# Antibody substitutions against a DUF433 domain-containing protein

The target was a bacterial DUF433 domain-containing protein, possibly a single domain of it, and the binder was an antibody Fv.

Target sequence: MLGFDRITFDPRIMAGQACIRGMRVPVSLILNLVANGKTVAEIIEDYPYLEPEDIQQSLMYAAWLAREQVYPIVGEKAG

Starting Fv: VH: QITLKESGPTLVKPTQTLTLTCTVSGFSVKDFVIHWIRQPPGKALEWLGVIFRDDRKHYNAAFMSRLTITKDNSKNQVVLTMNNMDPVDTATYYCARFLLPLNAFDYWGQGTLVTVSS VL: DIQMTQSPSSLSASVGDRVTITCKASQDIDDYLAWYQQKPGKAPKLLIYNADTRYTGVPDRFSGSGYGTDFTFTISSLQPEDIATYFCQQDDKLPHTFGQGTKLEIK

Here is the predicted structure of the unmutated complex.
Amino acid sequence: MLGFDRITFDPRIMAGQACIRGMRVPVSLILNLVANGKTVAEIIEDYPYLEPEDIQQSLMYAAWLAREQVYPIVGEKAG
Amino acid sequence: QITLKESGPTLVKPTQTLTLTCTVSGFSVKDFVIHWIRQPPGKALEWLGVIFRDDRKHYNAAFMSRLTITKDNSKNQVVLTMNNMDPVDTATYYCARFLLPLNAFDYWGQGTLVTVSS
Amino acid sequence: DIQMTQSPSSLSASVGDRVTITCKASQDIDDYLAWYQQKPGKAPKLLIYNADTRYTGVPDRFSGSGYGTDFTFTISSLQPEDIATYFCQQDDKLPHTFGQGTKLEIK
């Protein structure tokens, strides 16, 4: 994985969704918790096997995915 | 070969402090999560607590006022300290590895019976 | 804390019999359930994780099923070496909690 060593894809775990370190904790859950205003400390209190870096990598992974939708400038780079 | 081994006193008097050491070989305690679990004679297993890879601790509320779990990465050891022992604390004490992909305890120590009596 | 209630507390069966043990959780734990075998004087051994998945090296006669609150552990054809106590354990929340065990004896 492109520097995302805490994000795993195992077809036996949540149908191959992106999950944290082989746990049944999907990246989407972490993103939803952060988006709803949970702090790192609050998330770890509720999911004690998580580490702060797991949350950071989940956010970086989502940012990386969102960047893939950037379209090149037509005419300057398409050639 | 993976092994965990509990060591410490087998007889403790009421009110004394119990200290047990889990010595691990075959993997590093800096990379894996170690739990302490006990089993009173003839009764169900009771989860005591855990020390995470980042040194955070989580203790069972029933015991948390009396428990301390620490680890020494250089010695590959995890240490349980339990204050104010009582005869009801007589049990076999285990350390065990919780393997996150399995969500289960895949390796257990052999256990050590600790008897608390006067 | 999530209470795990196991039944029966003991049972006797003949070699070759199908043996079934149940475990009930006090709240929904999805499939975060493991089954262990414990022989006298020994530590538990993991048999089944995620409710239905056999751990490496576990014979095919051992199986598990269930989701939510009701779980079943089955030995399809009992062997003499299966004399032990069997425990369920929930892996959903801390503190991890265990069933009280089922002591299995051979008639």

The site on the target comprised the loop residues Arg6, Arg21 through Arg24 and Pro48 through Glu51, along with the helical residues Ile44, Glu45 and Pro52. Numbering is sequential along each chain rather than by an antibody scheme.

All structures and binding effects here were predicted by a model, so experiments might show something different. Each step was made on the best design so far, the incumbent, and compared with it.

## 1. Heavy-chain His58 to Asp

Heavy-chain His58, in CDR-H2, only grazed the target's Pro48. The Asp variant was predicted to leave the binder far less able to bind. No reliable pose emerged, but the new negative charge may have been unwelcome near the target's Glu45.

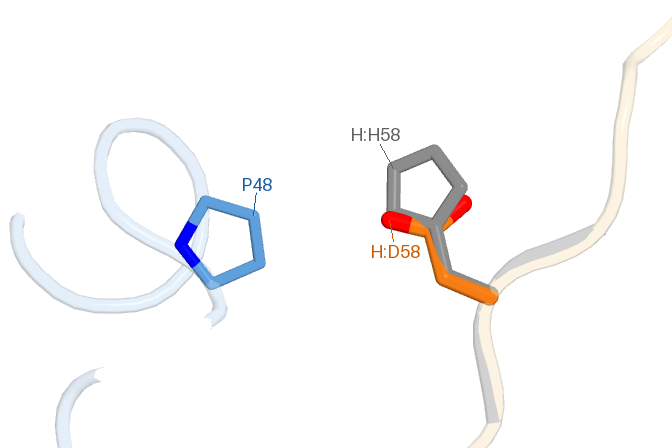
Heavy-chain His58 to Asp is overlaid on the incumbent's pose, with the old side chain gray, the new one orange and target Pro48 blue. Each close-up shows one of several predicted models, with close polar atoms joined by dashes; the description keeps to bonds found in a majority of the models.

## 2. Heavy-chain His35 to Val

In CDR-H1, heavy-chain His35 lay against the target's Tyr49 and hydrogen-bonded to it. Grafting Val onto the incumbent loosened its modelled grip. The variant could not be placed with confidence. Valine is shorter and has no polar side-chain atoms, so it probably left the tyrosine without a partner here.

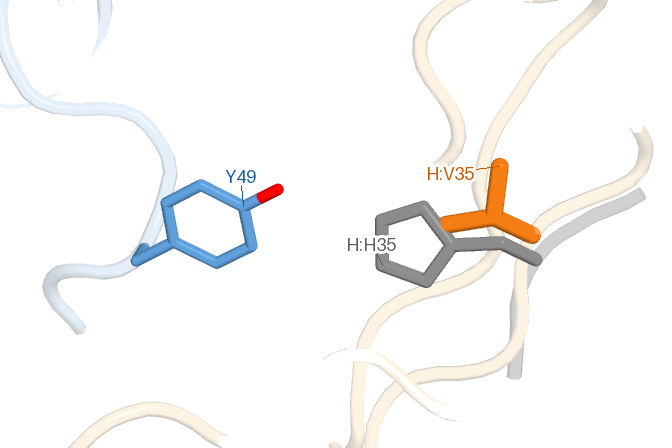
Heavy-chain His35 to Val is shown with target Tyr49.

## 3. Heavy-chain Leu100 to Tyr

Heavy-chain Leu100, in CDR-H3, rested against the target's Met23 and Tyr49. The Tyr variant was predicted to perform far worse than the incumbent. Its pose was uncertain, though a plausible reading is that the ring was too bulky for the space beside those residues.

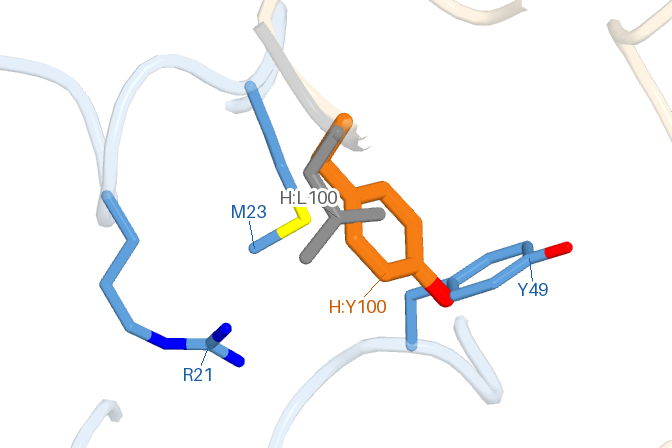
Heavy-chain Leu100 to Tyr is overlaid on the incumbent's pose beside target Arg21, Met23 and Tyr49.

## 4. Heavy-chain His58 to Arg

This step replaced heavy-chain His58, with its glancing contact to target Pro48, by arginine. The substitution was expected to make a tighter binder, and the variant became the incumbent. Arg58 packed against Pro48 and hydrogen-bonded to the backbone of target Glu45. Its length and positive charge probably suited this acidic spot, consistent with the poor result for aspartate.

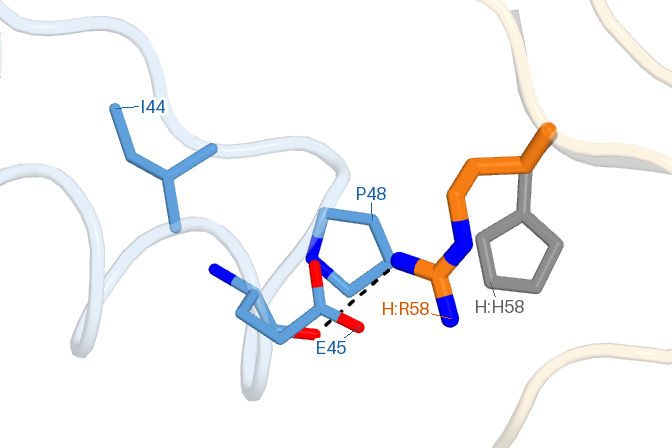
Heavy-chain His58 to Arg is shown with target Ile44, Glu45 and Pro48.

## 5. Light-chain His96 to Leu

Light-chain His96, in CDR-L3, formed a hydrogen bond with target Tyr49. The prediction marked leucine as strongly affinity-reducing. There was no dependable pose to inspect, but a leucine side chain cannot make that bond, which likely contributed.

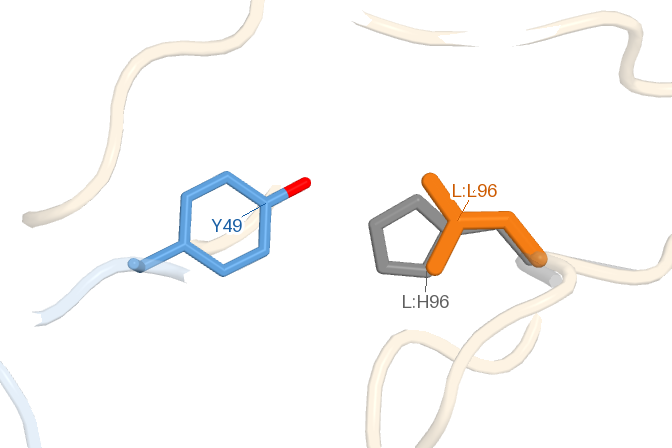
Light-chain His96 to Leu is overlaid on the incumbent's pose beside target Tyr49.

## 6. Light-chain Asp91 to Ser

Light-chain Asp91, also in CDR-L3, had no lasting contact with the target. The Ser variant was computed to be better able to bind, and it was carried forward. Serine made no consistent contact either, so the contacts did not explain the gain. Removing a charge near the interface may have helped indirectly.

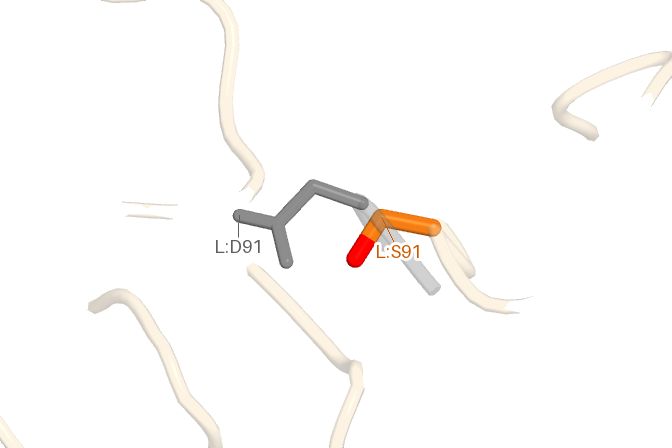
Light-chain Asp91 to Ser is shown with no target residue close enough to draw.

## 7. Heavy-chain Val33 to Asp and light-chain His96 to Met

Both original residues met target Tyr49, heavy-chain Val33 in CDR-H1 by packing and light-chain His96 by its hydrogen bond. Grafting the pair of substitutions onto the incumbent greatly loosened its predicted grip. No trustworthy pose was obtained. A charge beside the aromatic ring and the loss of a polar partner could each have hurt, but their effects could not be separated.

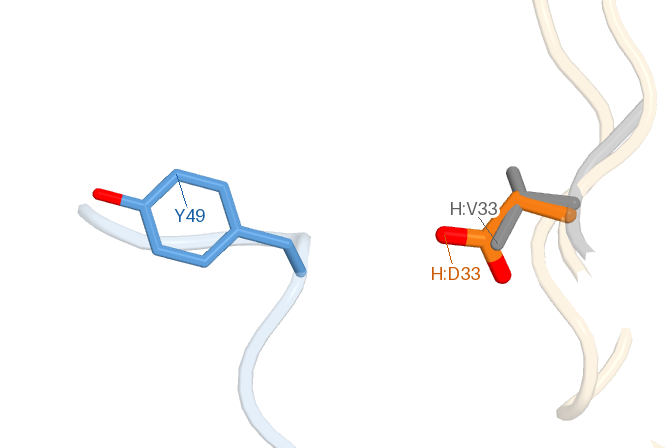
Heavy-chain Val33 to Asp is shown with target Tyr49.

## 8. Heavy-chain Arg58 to Tyr

In the incumbent's model, heavy-chain Arg58 now formed a salt bridge with target Glu45. The Tyr variant was computed to perform worse. Tyrosine found no stable contact, and heavy-chain Val33 lost its packing against target Tyr49. A neutral ring apparently could not stand in for the charge pair.

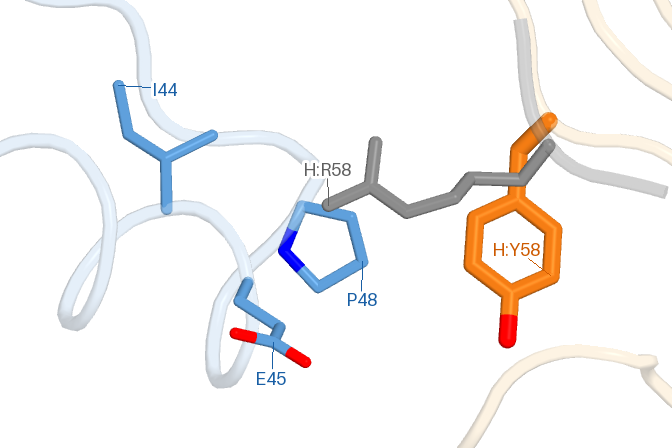
Heavy-chain Arg58 to Tyr is shown with target Ile44, Glu45 and Pro48.

## 9. Heavy-chain Leu99 to Asn

Heavy-chain Leu99 sat in CDR-H3 without persistently touching the target. Asparagine was predicted to make a tighter binder, and it joined the incumbent. Asn99 likewise stayed off the target, although heavy-chain Arg53 gained packing against target Arg21. The cause was unclear, but a polar residue may have suited the loop's shape or exposure better.

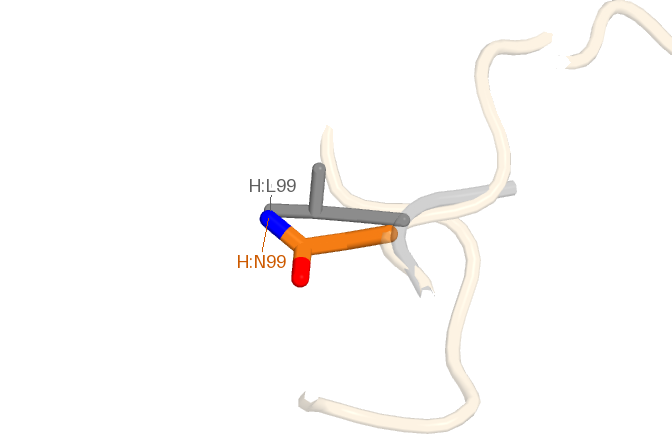
Heavy-chain Leu99 to Asn is shown with no target residue near enough to appear.

## 10. Heavy-chain Arg58 to Gly

Heavy-chain Arg58 was still paired with target Glu45 when it was exchanged for glycine. The substitution was modelled as affinity-reducing. Glycine made no regular contact with the target. As with tyrosine, the missing salt bridge was the likely cost, perhaps compounded by a more flexible backbone.

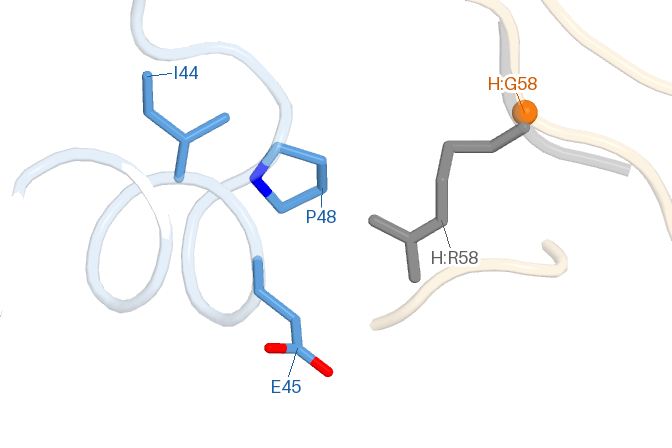
Heavy-chain Arg58 to Gly is shown with target Ile44, Glu45 and Pro48.

## 11. Heavy-chain Asn103 to Ser

Heavy-chain Asn103, in CDR-H3, just brushed target Arg24. The Ser variant was expected to be about as able to bind, so the incumbent stayed. Serine lost that light touch and heavy-chain Arg53 stopped packing against target Arg21, while light-chain His96 gained packing against target Tyr49. These shifts were presumably minor or offset one another.

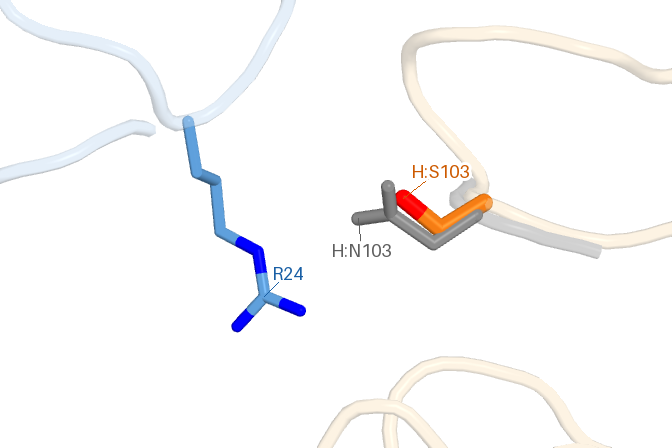
Heavy-chain Asn103 to Ser is shown with target Arg24.

## 12. Heavy-chain Arg56 to Phe

In CDR-H2, heavy-chain Arg56 lay against target Ile44 and hydrogen-bonded to the backbone of target Pro48 and Leu50. Grafting Phe onto the incumbent sharply loosened its computed grip. The variant's placement was unresolved. Phenylalanine offers nonpolar surface but no side-chain donors for backbone carbonyls, which suggests that arginine's polar tip mattered.

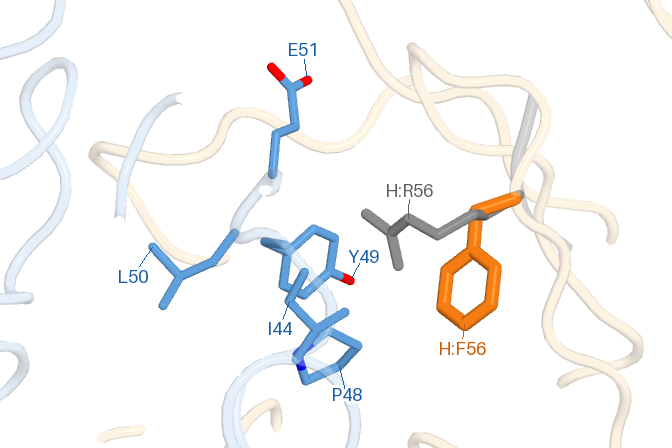
Heavy-chain Arg56 to Phe is overlaid on the incumbent's pose beside target Ile44, Pro48, Tyr49, Leu50 and Glu51.

## 13. Light-chain His96 to Val

Light-chain His96 still held its hydrogen bond to target Tyr49. The Val variant was predicted to perform worse than the incumbent. Valine made no sustained target contact. Every variant with a nonpolar residue here had fallen behind, pointing to the hydrogen bond as the likely requirement.

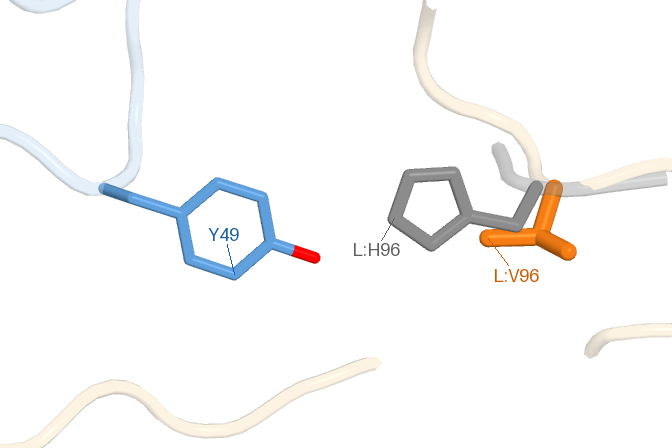
Light-chain His96 to Val is shown with target Tyr49.

## 14. Light-chain Asn50 to Asp

Light-chain Asn50, in CDR-L2, hydrogen-bonded to target Arg24. Aspartate was expected to make the binder neither appreciably tighter nor looser, and it was not kept. The hydrogen bond became a salt bridge, while heavy-chain Arg53 lost its packing against target Arg21. With light-chain Asp31 already paired to Arg24, another acid may have added little.

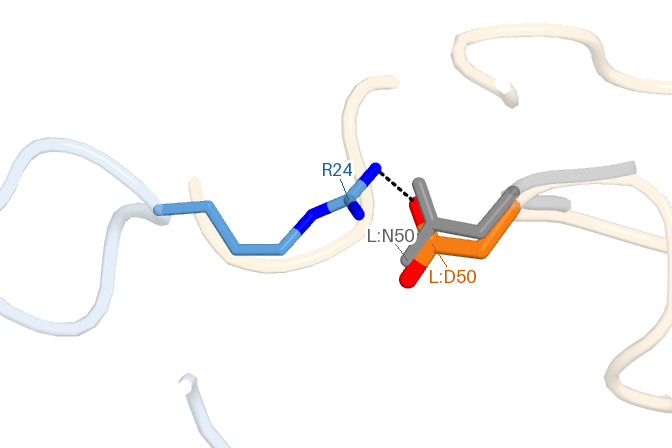
Light-chain Asn50 to Asp is shown with target Arg24.

## 15. Heavy-chain Phe32 to Asn and Leu100 to Asn

Heavy-chain Phe32, in CDR-H1, had no stable target contact, whereas heavy-chain Leu100 touched target Met23 and Tyr49. Together the substitutions were predicted to be affinity-enhancing, and both were kept. Asn32 remained off the target and Asn100 packed against the same residues as leucine had, so the contacts did not explain the gain, and neither substitution could be credited alone. Asparagine is close to leucine in size, which may be why it fitted where tyrosine apparently did not.

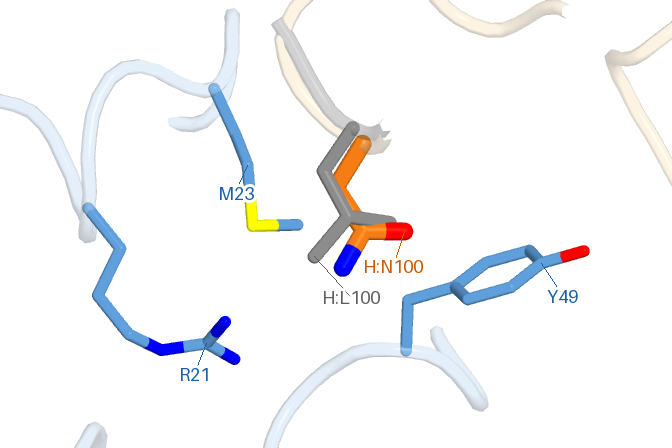
Heavy-chain Leu100 to Asn is shown with target Arg21, Met23 and Tyr49.

## The best design and what the predictions favored

The best design ranked far above the start in predicted binding. It carried heavy-chain Phe32 to Asn, His58 to Arg, Leu99 to Asn and Leu100 to Asn, plus light-chain Asp91 to Ser, and its interface was modelled with confidence.

Final Fv: VH: QITLKESGPTLVKPTQTLTLTCTVSGFSVKDNVIHWIRQPPGKALEWLGVIFRDDRKRYNAAFMSRLTITKDNSKNQVVLTMNNMDPVDTATYYCARFNNPLNAFDYWGQGTLVTVSS VL: DIQMTQSPSSLSASVGDRVTITCKASQDIDDYLAWYQQKPGKAPKLLIYNADTRYTGVPDRFSGSGYGTDFTFTISSLQPEDIATYFCQQSDKLPHTFGQGTKLEIK

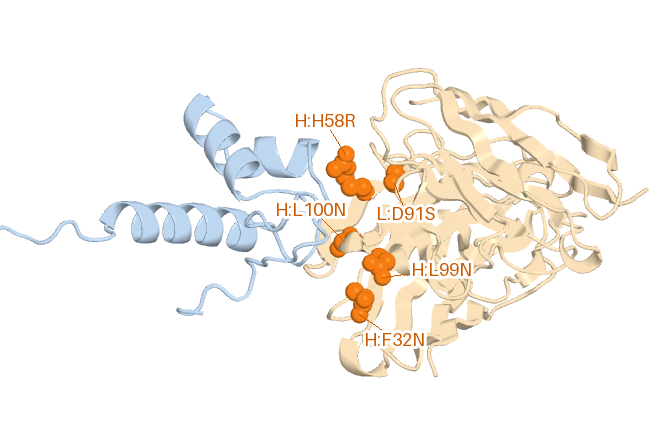
The final complex is shown with the target pale blue, the binder pale orange and the side chains that differ from the start as orange spheres.

The predictions favored a binder that surrounded target Tyr49. Heavy-chain His35 and light-chain His96 supplied hydrogen bonds, while heavy-chain Val33, Phe52, Phe98 and a medium-sized residue at position 100 supplied packing. They also favored arginine at heavy-chain position 56, reaching the backbone of target Pro48 and Leu50, and at position 58, pairing with target Glu45.

Light-chain Asp31, Tyr32 and Asn50 held target Arg24, where an extra acid brought no predicted benefit. Away from direct contact, neutral polar residues were preferred at light-chain position 91 and heavy-chain position 99.

The predictions argued against nonpolar replacements for either histidine, a bulky ring at heavy-chain position 100, and giving up heavy-chain Arg56 or Arg58, with an acid at position 58 especially disfavored.